The target is a bacterial protein containing an HTH cro/C1-type domain. The binding site spans several helices and their connecting loops, a surface that mixes phenylalanines and other nonpolar residues with charged side chains.

Target sequence: MEKKRLHPVHPGEVLLEEFLKPMGFSQNRVAFNIGVPPRRINESVFQKRRITADTALRLARFFGTSPEFWLGLQAQYDLDVTSDELGERLEREVKEYTKIV

The binder is a 125-residue nanobody, starting from this sequence: QVQLVESGGGLVQAGGSLRLSCAASGSTFSNFNVGWYRQAPGKQRELVAAILPNGVTNYADSVKGRFTISRGNAKNTVYLQMNSLSVEDTAVYYCAALTPEPSSVYTPESLKNYWGQGTQVTVSS

Folding the sequences together gives this model.
Amino acid sequence: MEKKRLHPVHPGEVLLEEFLKPMGFSQNRVAFNIGVPPRRINESVFQKRRITADTALRLARFFGTSPEFWLGLQAQYDLDVTSDELGERLEREVKEYTKIV
Amino acid sequence: QVQLVESGGGLVQAGGSLRLSCAASGSTFSNFNVGWYRQAPGKQRELVAAILPNGVTNYADSVKGRFTISRGNAKNTVYLQMNSLSVEDTAVYYCAALTPEPSSVYTPESLKNYWGQGTQVTVSS
């Protein structure tokens, strides 16, 4: 059976499942180490908060990623959610520009 | 392109010590988040200890005060010093280097994690 389109992946889900859980860090400990209020980490993990450039820089320094890793995840999440919400509206409302070959 | 090789496992009596090594080839190991994990027969693999590139460490509650994770001088080796071993520490021990790729599209398949083959630790009573 063909797999459905993957659910949009929030950067907070990646933070929780790929960094915090495998390495055993609590949200509070991460917040303390990157110098942000714990609520910022909690809201990101529960997918209520975007990852900003500020948070991306702090996470990158702490976990050894690039800042672009986090911002790229956020950008892809935003595109996936908006695309799902738009559905066929984008094609109806915006004519595709195609160069004549 | 990173290969990991664990060593230092073996048979030891309860109360004894072992030092596990995880040696990397290929890429610079010092940039990775590195973890030691263990799996006893019939149980799920569990975190034992982790060390970040900046030297921050974390330990499972069951090993705090007994185990120490550290990086070697050559930056391609991570160690797990295991003291005061008990029968409950018997397991296959794996090291892993967790390197999320900077990518605009995340899927489970796009993250590259590197795992060693495991080394057996057996603690006799």

All structures and binding effects here, however plausible, are computed rather than measured. Numbering is sequential along each chain and follows no antibody scheme. Every replacement is in the binder, and each mutant is built on the running best, initially the starting design.

In CDR3, S103 only grazes target L73, and V105 target Q76. Is the S103F, V105L mutant predicted to bind more tightly than the running best? No, predicted binding is essentially unchanged, and the starting design stays. F103 rests against target E68 and L105 against target G72, but these added contacts seem to bring little net benefit.

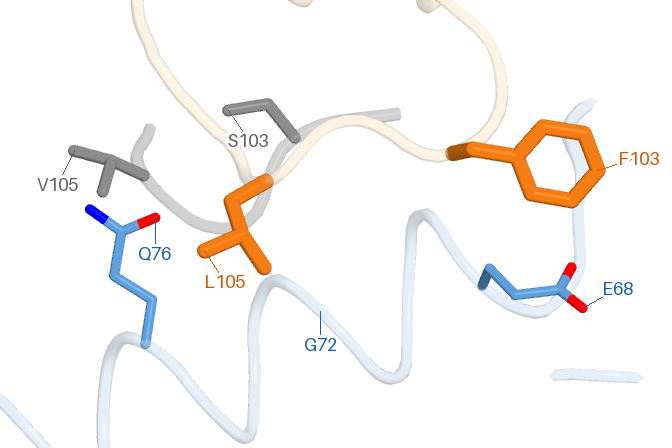
S103F and V105L near target E68, G72 and Q76, with the old binder laid onto the new pose, old side chains gray, new ones orange and target residues blue. In every panel, a dashed line is a polar contact in that particular model; the text goes by what most predictions agree on, which may be fewer bonds.

V56, in CDR2, lies against target F25 and F62. How would V56G change the interaction? It is predicted to weaken it. The mutant has no reliable pose, but glycine has no side chain, so it presumably gives up valine's nonpolar contact with both rings.

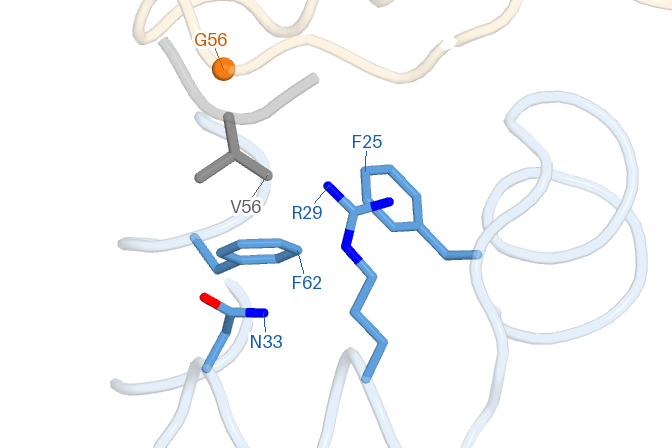
V56G with target F25, R29 and F62.

Binder N33, in CDR1, touches target M23 and hydrogen-bonds to the backbone of target F63, while L52, in CDR2, nestles among target F25, F62 and F63. Would switching to the N33E, L52V mutant improve the binder? No, it is a large predicted setback, with no dependable pose. Glutamate cannot donate a side-chain hydrogen bond, and valine has less reach than leucine; either or both could be responsible.

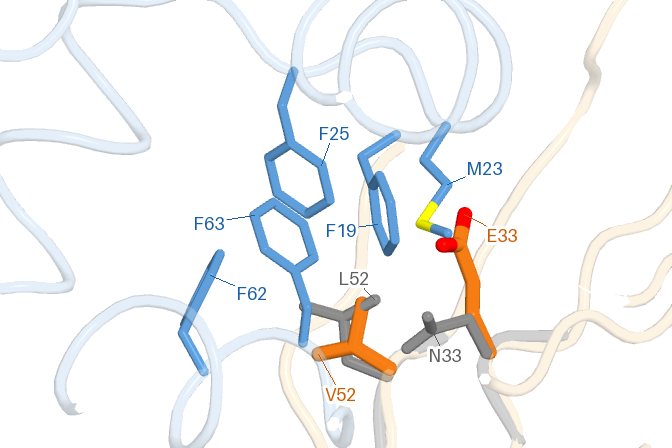
N33E and L52V laid onto the earlier pose, with target M23, F25, F62 and F63.

Does L52Y, replacing that same leucine beside target F25, F62 and F63, favour binding or disfavour it? It strongly disfavours predicted binding. The new contacts are uncertain, but a rigid ring tipped with a hydroxyl may be too bulky or too polar for the space among the phenylalanines.

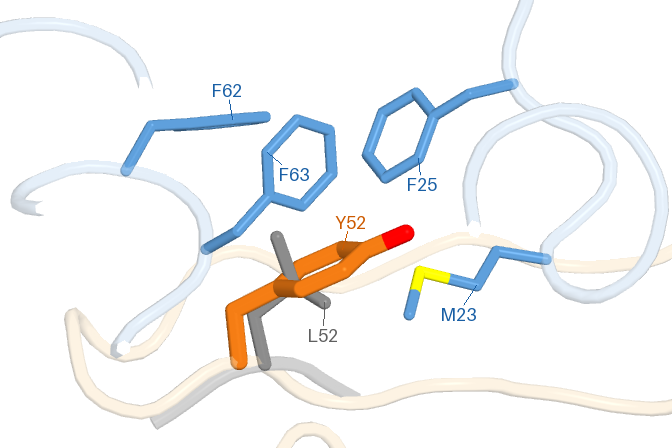
L52Y with target M23, F25, F62 and F63.

N58, in CDR2, hydrogen-bonds to target R29 and the backbone of target M23 and G24, and also leans on target F25 and R29. L111, in CDR3, contacts target E18 and F69. Is the N58H, L111T mutant expected to bind more tightly than the running best? No; predicted binding is far weaker, and no clear pose emerges. Histidine may disrupt the hydrogen bonds and threonine may offer too little nonpolar surface, but their effects cannot be separated.

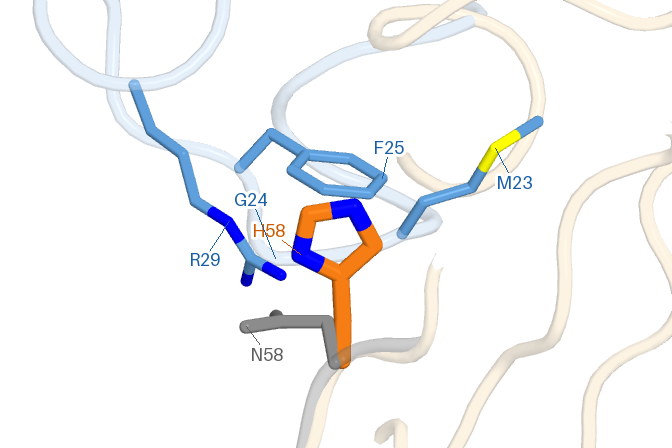
N58H laid onto the earlier pose, with target M23, G24, F25 and R29.

N54, in CDR2, hydrogen-bonds to the backbone of target F62, whereas S103 just brushes target L73. How would N54D together with S103N change the interaction? The pair would greatly weaken it, by prediction. The mutant cannot be placed with confidence. Losing the hydrogen bond is a plausible cause, although this pair alone cannot establish that.

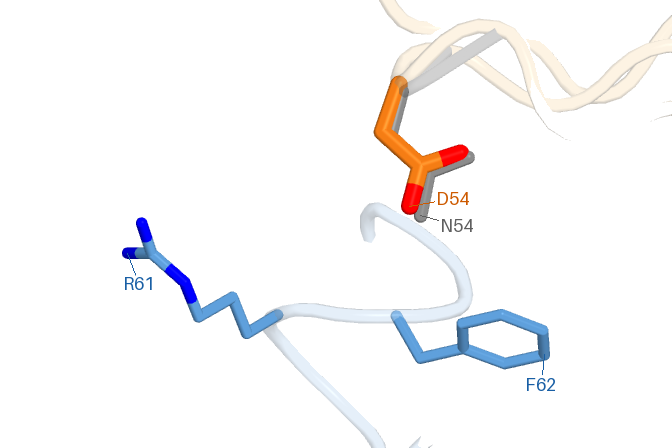
N54D from the double mutant, laid onto the earlier pose beside target R61 and F62.

S104, in CDR3, makes only glancing contact with target Q76. Would swapping the running best for the S104T mutant be an improvement? No, it is a predicted setback, and its pose is uncertain. Threonine adds just a methyl group, and the contacts do not explain the loss.

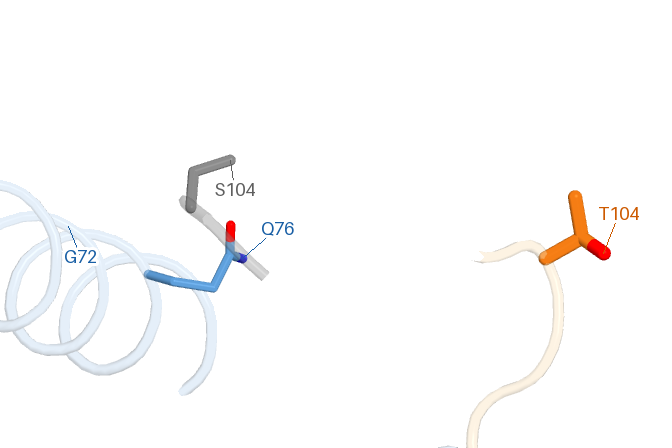
S104T laid onto the earlier pose, with target G72 and Q76.

P102, also in CDR3, sits against target F69. Does P102M favour binding or disfavour it? Neither, the prediction suggests, so proline stays. Methionine keeps the F69 contact and also reaches target S66. Either nonpolar side chain seems adequate here, and the extra reach brings no evident reward.

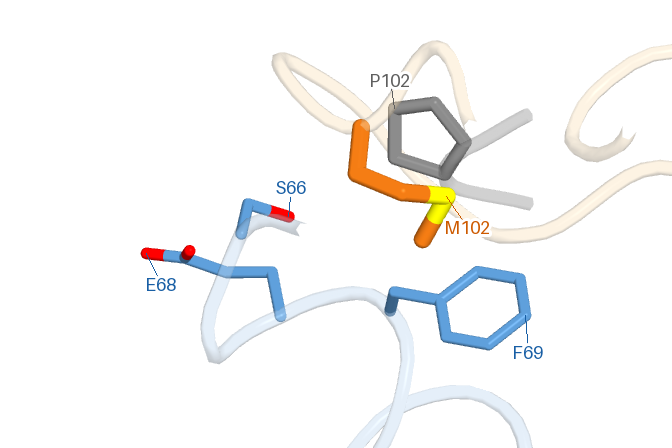
P102M with target S66, E68 and F69.

P53, in CDR2, lies just within reach of target F63 and G64. Should the P53E mutant bind more tightly than the running best? No; computed binding is far weaker, with no trustworthy pose. Such light contacts do not account for so large a loss. Proline may hold the loop in shape, or a negative charge may be unwelcome beside the target backbone.

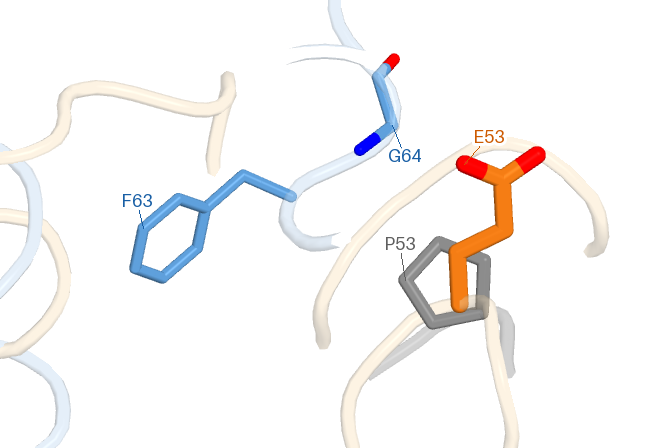
P53E laid onto the earlier pose, with target F63 and G64.

Binder N58 lies against target F25 and hydrogen-bonds to target R29 and the backbone of M23 and G24. What would N58E alone do to the interaction? It is predicted to weaken it greatly, leaving no reliable pose. Glutamate could in principle pair with R29, but it is longer than asparagine and cannot donate hydrogen bonds to backbone carbonyls, which probably matters more.

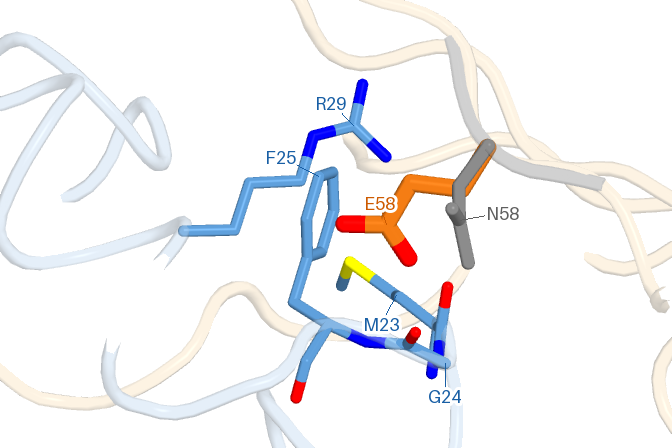
N58E laid onto the earlier pose, with target M23, G24, F25 and R29.

N58R replaces that same hydrogen-bonding asparagine, and S103G removes a side chain that skims target L73. Would a mutant with both improve on the running best? No, it is a setback in predicted binding, and its contacts are unresolved. Arginine is long and could repel target R29, though glycine may also loosen CDR3. Every mutant that replaces N58 loses ground, consistent with a need for a compact, neutral amide.

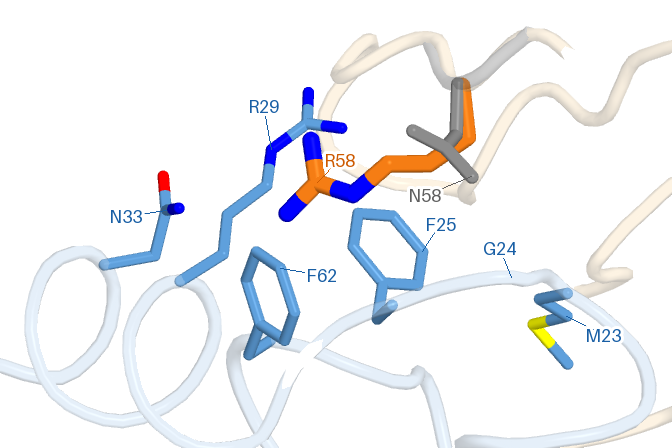
N58R laid onto the earlier pose, with target M23, G24, F25, R29 and F62.

Does N54D by itself, at the residue that hydrogen-bonds to the backbone of target F62, favour binding or disfavour it? It strongly disfavours modelled binding, again without a clear pose. N54D is therefore enough to cause a large loss without S103N. Aspartate has nearly the shape of asparagine, so the likely cause is the lost hydrogen-bond donor or the added charge.

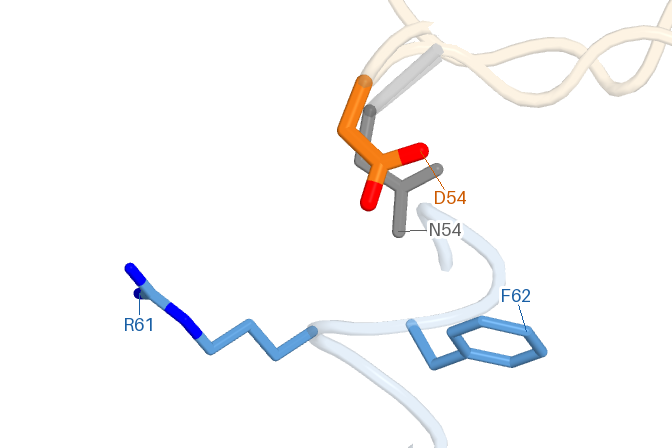
N54D alone, laid onto the earlier pose beside target R61 and F62.

In CDR3, L98 touches target M23, and L111 touches target E18 and F69. Does the L98M, L111I mutant bind more tightly than the running best? Yes, it is predicted to, and it becomes the running best. M98 now meets target F19, and I111 adds F19 to its contacts with E18 and F69. Elsewhere, binder Y106 gains contact with target E68 and G72, and binder P108 with target V9. The reshaped nonpolar side chains may seat the loop better, though neither replacement can be credited alone.

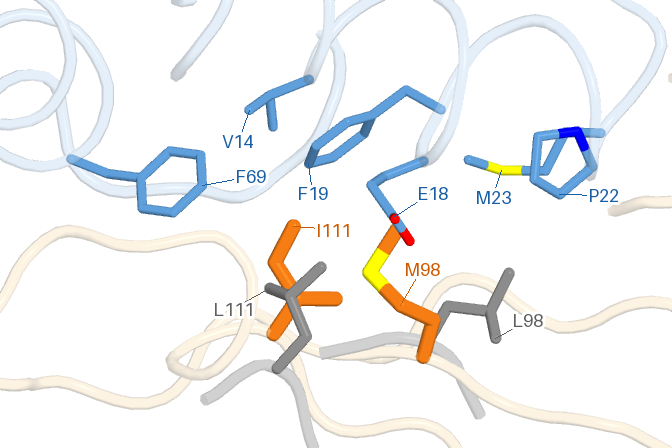
L98M and L111I with target E18, F19, M23 and F69.

In this new running best, P108 of CDR3 rests on target V9 and V14. How would P108R change the interaction? It is predicted to strengthen it greatly, and is carried forward with L98M and L111I. R108 forms salt bridges with target E13 and E18 and lies along E18, while binder P53 settles against target F63. The gain probably comes from a long, positively charged side chain reaching acidic groups that proline cannot engage.

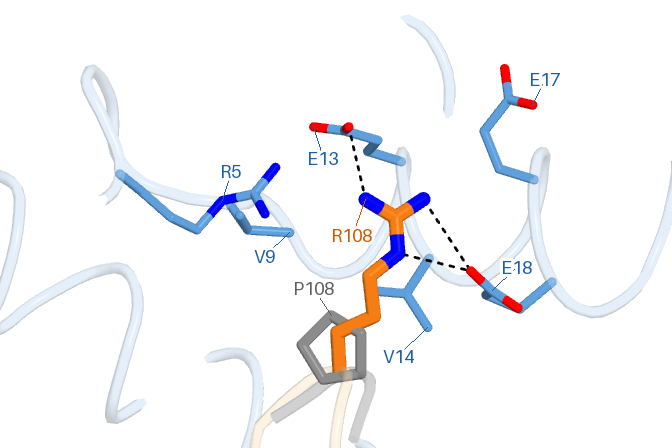
P108R with target V9, E13, V14, E17 and E18.

P53 now contacts target F63 and G64, and R108 pairs with target E13 and E18. Would moving to the P53M, R108D mutant be an improvement? No, it is a large predicted setback. M53 only grazes G64, and D108 has no stable target contact. Binder P100 and Y106 lose target F69, and Y106 also loses target E68. New contacts from binder M98, P100 and E101 to target M23, G64 and S66, respectively, do not compensate. Repulsion between aspartate and the target glutamates is a likely cause, but losing the proline may contribute.

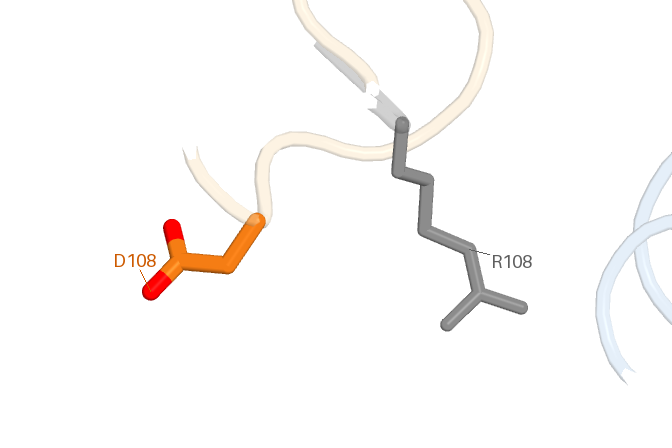
R108D, with the old binder laid onto the new pose and no target residue close enough to be drawn.

Binder N33 still touches target M23 and hydrogen-bonds to the backbone of target F63. Does N33R favour binding or disfavour it? It disfavours predicted binding and is not kept. R33 retains the hydrogen bond and lies against target F19 and F63 instead of M23. Binder L52 also loses target M23, while binder I111 picks up target F19, a contact that comes and goes between models. A large, charged side chain may fit this nonpolar patch poorly even with the hydrogen bond intact.

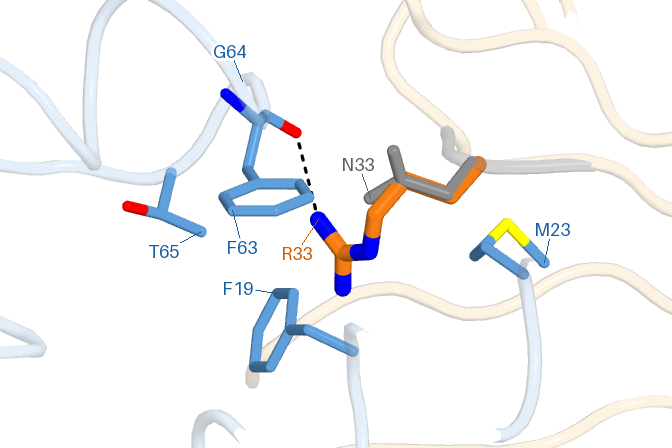
N33R with target F19, M23, F63, G64 and T65.

The best design overall carries L98M, P108R and L111I. Its predicted binding is far better than that of the start, and its interface is modelled with moderate confidence.

Final sequence: QVQLVESGGGLVQAGGSLRLSCAASGSTFSNFNVGWYRQAPGKQRELVAAILPNGVTNYADSVKGRFTISRGNAKNTVYLQMNSLSVEDTAVYYCAAMTPEPSSVYTRESIKNYWGQGTQVTVSS

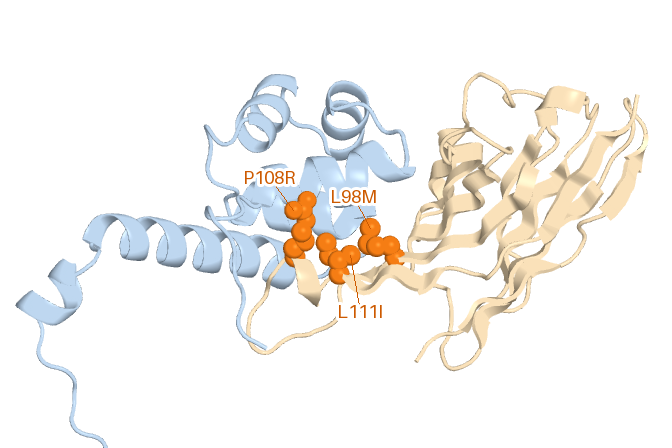
The whole final complex, with the target pale blue, the binder pale orange and the side chains that differ from the start as orange spheres.

The predictions favour a binder that covers the target's nonpolar patch with moderately sized side chains. Binder L52 and V56 meet target F25 and F62, P53 lies against target F63, and L47 and A50 cover target M23. In CDR3, M98 and I111 are favoured as a pair, near target F19 and F69, with P100 and Y106 also on F69.

Around this patch, the predictions favour small, neutral amides at binder positions 33, 54 and 58, all hydrogen-bonding to the target backbone. Binder Y37 and T57 add hydrogen bonds, though neither is varied here. At position 108 they favour a long, positive side chain that reaches target E13 and E18.

They argue against acidic residues at binder positions 53, 54 and 58, and probably 108, as well as arginine at 33, tyrosine at 52, glycine at 56 and threonine at 104. The larger nonpolar side chains tried at 102, 103 and 105 add contact without improving predicted binding.